The target is a Uma2 family endonuclease from Acetobacteraceae.

Target sequence: MDTVLDRPWTAEAFLAWEDRQEGKHEFDGQHVIEMTGGSIAHQRIVFNLCLALMGLIGDRPLLVVQEMRVRAGASVRYPDVVICAGPLDQTIRTLTDALAAFEVLSDDTATTDRVKKLLDYAALPSLRSYVLLEQTAVAATLFRREPGGPWIATAHTEGTLDLPGLGITLPLTDLYSGLSFPAG

Starting minibinder: MKETLIFEGTHIVRVLIDEEAYKNNKEISEKVDEAIELFVRYFRGEGVSFEDVEDWVEDEGISDYMQPEEL

Every structure and binding outcome here comes from computation, and nothing has been measured.

The first mutant is p.Thr4Ile, in the binder's first strand, where Thr4 forms a backbone hydrogen bond with the target's Trp151. Computed binding goes down sharply, and the mutant cannot be placed reliably on the target. Isoleucine has the same backbone groups and is also comfortable in strands, so that hydrogen bond does not explain the result. The starting design remains the current lead.

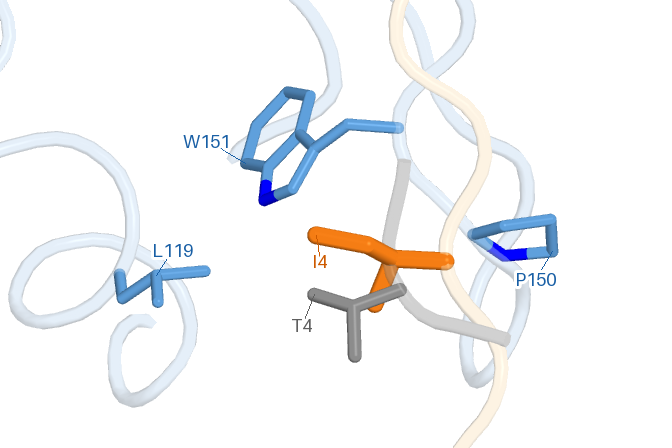
p.Thr4Ile overlaid on the earlier pose near the target's Leu119, Pro150 and Trp151, with the old side chain in gray, the new one in orange and target residues in blue. In every panel, a dashed line is a polar contact in that particular model; the text follows the consensus of the predictions, so the two can differ.

In the binder's second helix, p.Val32Glu replaces a valine that only grazes the target's Leu119. The edit is predicted to be strongly deleterious, leaving no dependable model of the complex. Since so little target contact was at stake, valine may matter more to the binder's own fold, where a charge could be hard to accommodate.

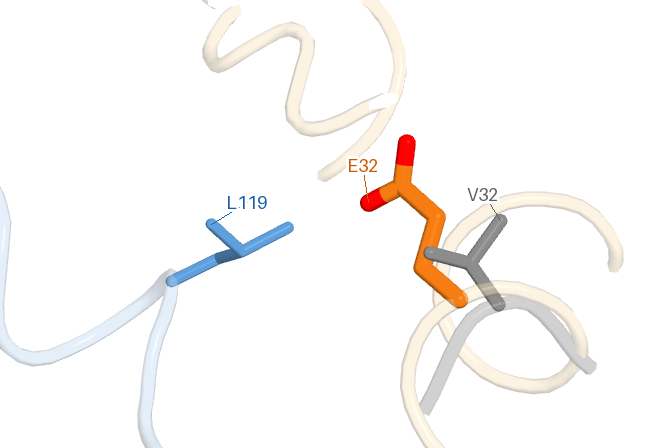
p.Val32Glu overlaid on the earlier pose, with the target's Leu119.

Back in the first strand, p.Glu8Pro changes a residue that rests against the target's Ile152 and hydrogen-bonds to Ala153, backbone to backbone. Computed binding drops steeply, and the binder's position becomes uncertain. Proline has no amide hydrogen to donate and its ring restricts the backbone, so it probably disrupts the pairing of binder and target strands.

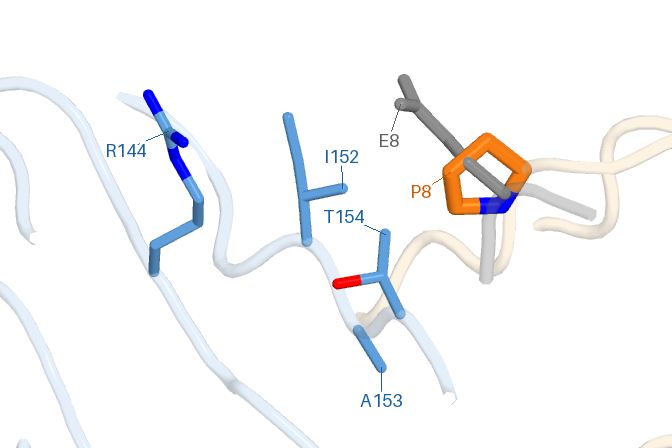
p.Glu8Pro beside the target's Arg144, Ile152, Ala153 and Thr154.

On the same strand, Leu5 nestles against the target's Leu118, Phe143 and Trp151. The edit p.Leu5Arg is predicted to be highly deleterious, and no trustworthy binding arrangement emerges. Those neighbors form an oily patch that suits leucine. Arginine would likely have to shed water there without finding an opposite charge in return.

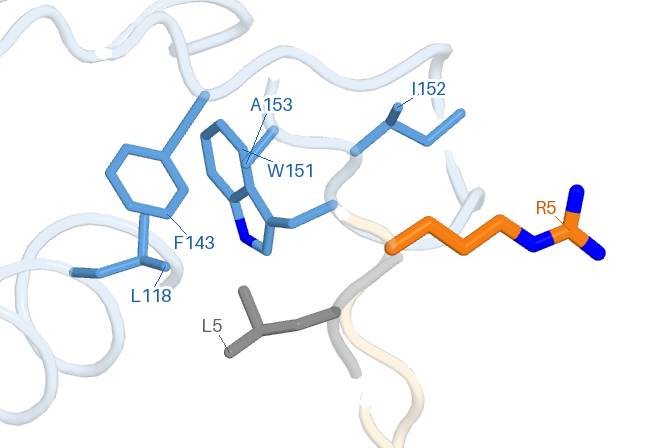
p.Leu5Arg among the target's Leu118, Phe143 and Trp151.

The next mutant, p.Arg44Lys, sits at the end of the binder's second helix. Arg44 forms a salt bridge with the target's Glu134 and also touches Ala139. With lysine, computed binding goes up, and this mutant becomes the current lead.

Lys44 keeps the salt bridge while giving up the Ala139 contact. Elsewhere, the binder's Ile17 and Tyr22 now reach the target's Val115, and its Glu19 reaches Leu119. A slimmer side chain with the same charge may let the binder settle more closely against the target's helical residues.

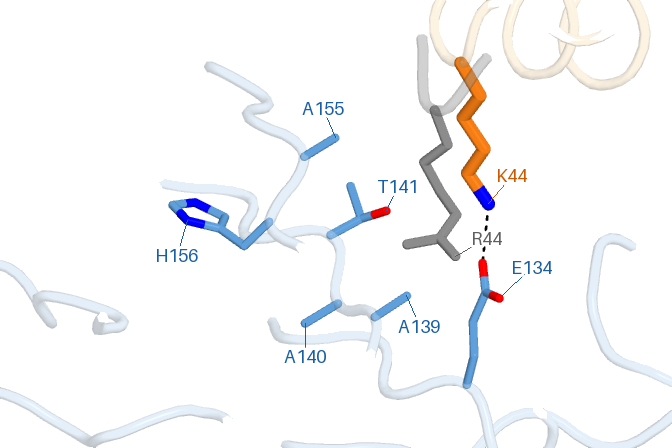
p.Arg44Lys with nearby target residues, including Glu134, Ala139 and Ala155.

With Lys44 in place, p.Glu8Gln swaps an acid for its neutral amide at the strand position that meets the target's Ile152 and Ala153. This is predicted to be deleterious, and the current lead keeps its glutamate. Gln8 preserves both the Ile152 contact and the backbone bond to Ala153, so the contacts offer no explanation. The two side chains are nearly the same shape, which suggests that the negative charge contributes.

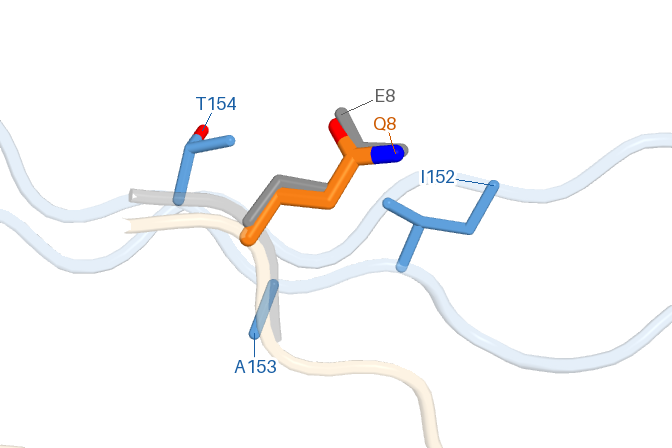
p.Glu8Gln alongside the target's Ile152, Ala153 and Thr154.

The edit p.Lys44Glu reverses the charge of the binder residue that pairs with the target's Glu134. Down goes computed binding, by a wide margin. Glu44 finds no stable partner, the binder's Ile17 and Tyr22 let go of the target's Val115, and Tyr22 loses a hydrogen bond to the backbone of Lys116. Arginine and lysine both bridge to Glu134, whereas glutamate should be repelled, so this position appears to need a positive charge.

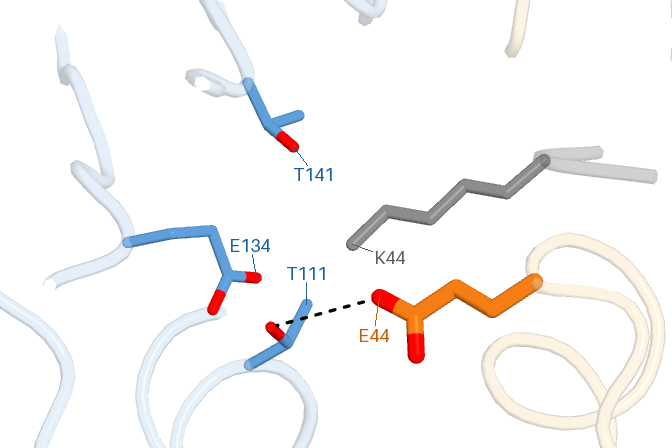
p.Lys44Glu with the target's Thr111, Glu134 and Thr141.

Earlier in the second helix, p.Asp33Lys also reverses a charge. In the current lead, Asp33 makes only faint contact with the target's Asp113 and Val115. The swap is predicted to be severely deleterious, and the model no longer settles on a credible complex. Such light contacts explain little, though the target's Arg114 and Lys116 lie in the same stretch and could repel an incoming lysine.

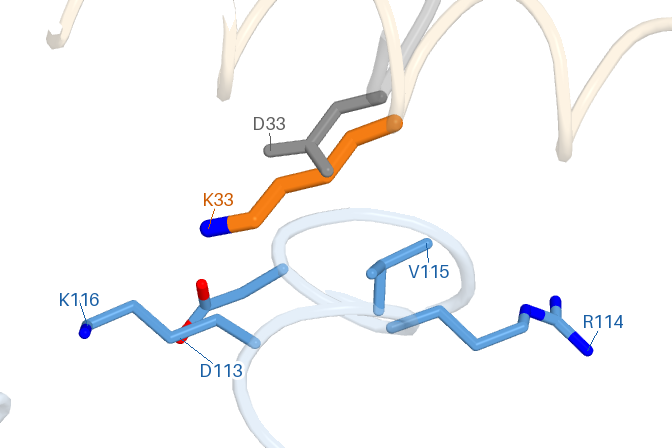
p.Asp33Lys overlaid on the earlier pose, by the target's Asp113, Arg114, Val115 and Lys116.

The mutant p.Phe43Ile changes an aromatic residue of the second helix that lies against the target's Thr154 and Ala155. The edit is predicted to be beneficial, and Ile43 joins Lys44 in the current lead. The isoleucine just brushes the target's Ala153, Thr154 and Ala155, so tighter contact does not account for the gain. Perhaps a compact side chain is easier to fit against this strand than a rigid ring.

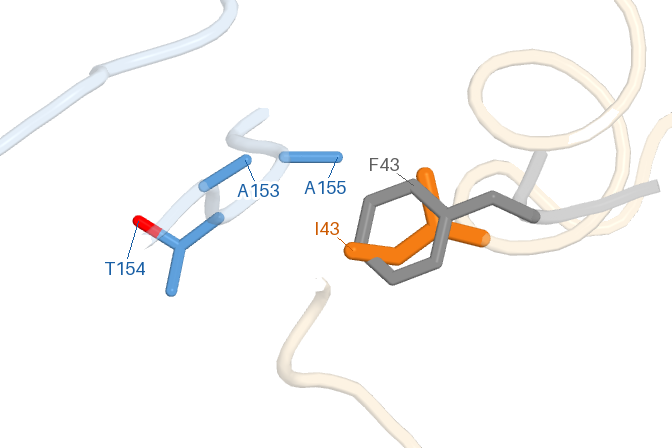
p.Phe43Ile facing the target's Ala153, Thr154 and Ala155.

One helical turn away, p.Val40Ile adds a carbon to a binder side chain that now only skims the target's Arg114 and Thr141. Computed binding goes up, and the current lead takes on Ile40 as well. The longer side chain makes solid contact with the target's Phe143, although the binder's Leu5 loses touch with Leu118. Isoleucine plausibly fills a hydrophobic space that valine left partly open.

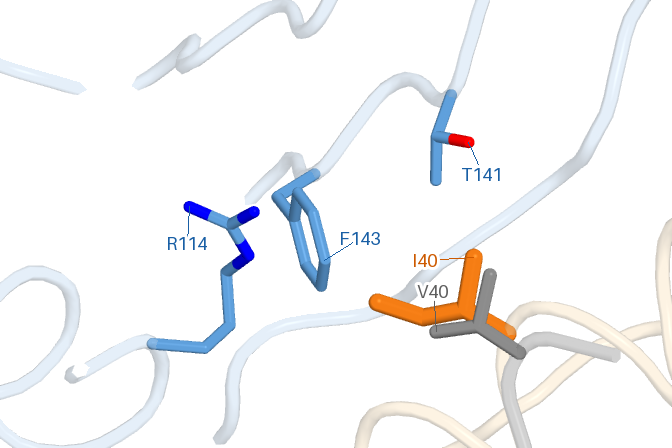
p.Val40Ile near the target's Arg114, Thr141 and Phe143.

Next comes p.Glu8Ser. In the current lead, the binder's Glu8 forms a salt bridge with the target's Arg144, lies along Ile152 and Thr154, and keeps its backbone bond to Ala153. Serine sends computed binding far down.

Only the backbone bond survives at this position, and the rest of the strand loosens: the binder's Glu3 leaves the target's Pro150, Thr4 loses its bond to Trp151, and Leu5 leaves Phe143. Taken with proline and glutamine, this suggests that position 8 needs an ordinary backbone, a side chain with some reach and a negative charge.

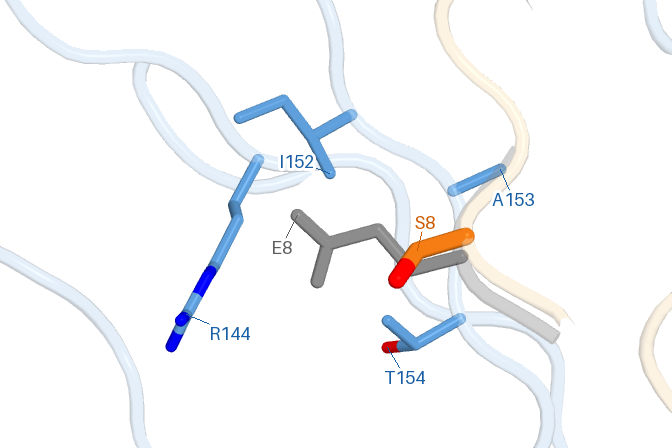
p.Glu8Ser with the target's Arg144, Ile152, Ala153 and Thr154.

The edit p.Ile43Phe restores the binder's original ring, this time next to Ile40. By now Ile43 sits snugly on the target's Ala153, Thr154 and Ala155. The reversal is predicted to be strongly deleterious. Phe43 touches Thr154 and Ala155 but misses Ala153, while the binder's Ile40 parts from the target's Phe143 and Lys44 from Ala155. The ring may prop the helix away from the target, which would fit isoleucine being favored with either valine or isoleucine at position 40.

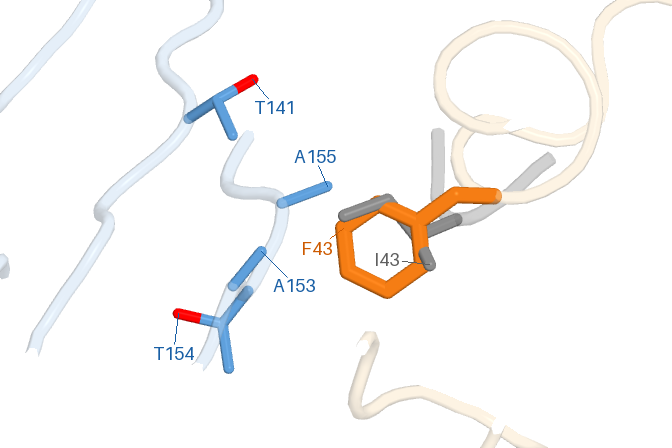
p.Ile43Phe against the target's Thr141, Ala153, Thr154 and Ala155.

In the binder's first helix, p.Glu19Ala trims a side chain that leans on the target's Leu119. The result is a large fall in computed binding. Ala19 scarcely reaches the leucine, and the first strand rearranges: the binder's Glu3 moves from the target's Pro150 to Leu119, Thr4 trades its Trp151 bond for contact with Pro150, and Leu5 loses Phe143. Glutamate's carbon chain may act as a brace against Leu119, a job for which alanine is too short.

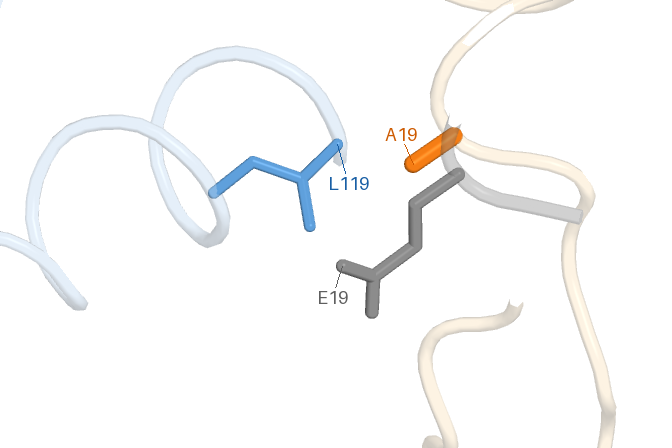
p.Glu19Ala next to the target's Leu119.

In the same helix, the binder's Tyr22 contacts the target's Val115, Lys116 and Leu119, and hydrogen-bonds to the Lys116 backbone. Changing it with p.Tyr22Leu is predicted to be very deleterious. Leu22 holds on to Val115 alone, and the binder shifts, pulling Glu3, Ile40 and Ile43 away from the target's Pro150, Phe143 and Ala153, respectively. Tyrosine's broad ring and hydroxyl probably anchor the pose together, and leucine offers neither.

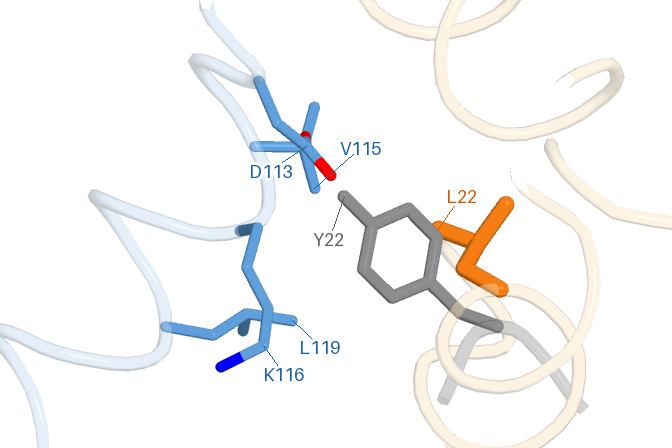
p.Tyr22Leu with the target's Asp113, Val115, Lys116 and Leu119.

The mutant p.Glu37Lys alters a residue in the binder's second helix that lies against the target's Arg114 and forms a salt bridge with it. Computed binding goes down substantially. Lys37 makes only glancing contact with Thr111 and Arg114. The binder's Leu5 regains the target's Leu118, but Ile40 loses Phe143. Replacing an attractive charge pair with a repulsive one likely nudges the helix out of place.

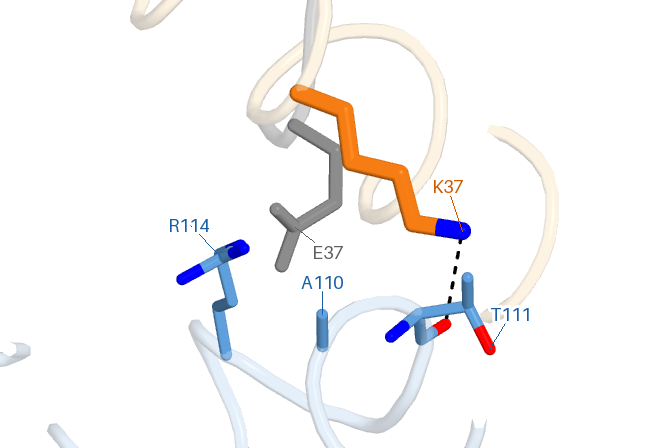
p.Glu37Lys near the target's Ala110, Thr111 and Arg114.

The best design overall combines p.Arg44Lys, p.Phe43Ile and p.Val40Ile. Its computed binding is far above that of the start, and its interface is predicted with confidence.

Final minibinder: MKETLIFEGTHIVRVLIDEEAYKNNKEISEKVDEAIELFIRYIKGEGVSFEDVEDWVEDEGISDYMQPEEL

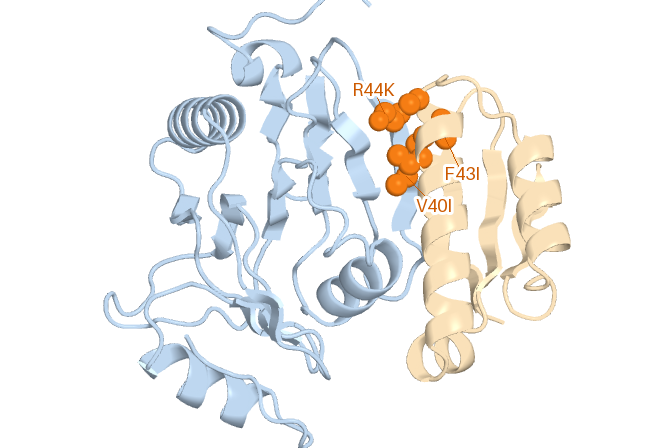
The whole final complex, with the target in pale blue, the binder in pale orange and the side chains that differ from the start as orange spheres.

For this target, the predictions favor a binder strand that pairs with the backbone of Trp151 and Ala153, through binder positions 4, 6 and 8. That strand does best with threonine at 4, a hydrophobic leucine at 5 against the target's Phe143 and Trp151, and glutamate at 8 near Arg144. In the first helix, they favor the reach of Glu19 and the ring and hydroxyl of Tyr22, facing the target's surface around Val115, Lys116 and Leu119.

In the second helix, they favor medium-sized branched side chains, with Ile40 on the target's Phe143 and Ile43 across Ala153 to Ala155. Matched charges flank these: Glu37 for the target's Arg114, and Lys44, in preference to arginine, for Glu134. The changes they disfavor are proline in the pairing strand, a charge at binder positions 5 or 32, reversed charges at 33, 37 or 44, a bulky ring at 43, and shorter side chains at 8, 19 or 22.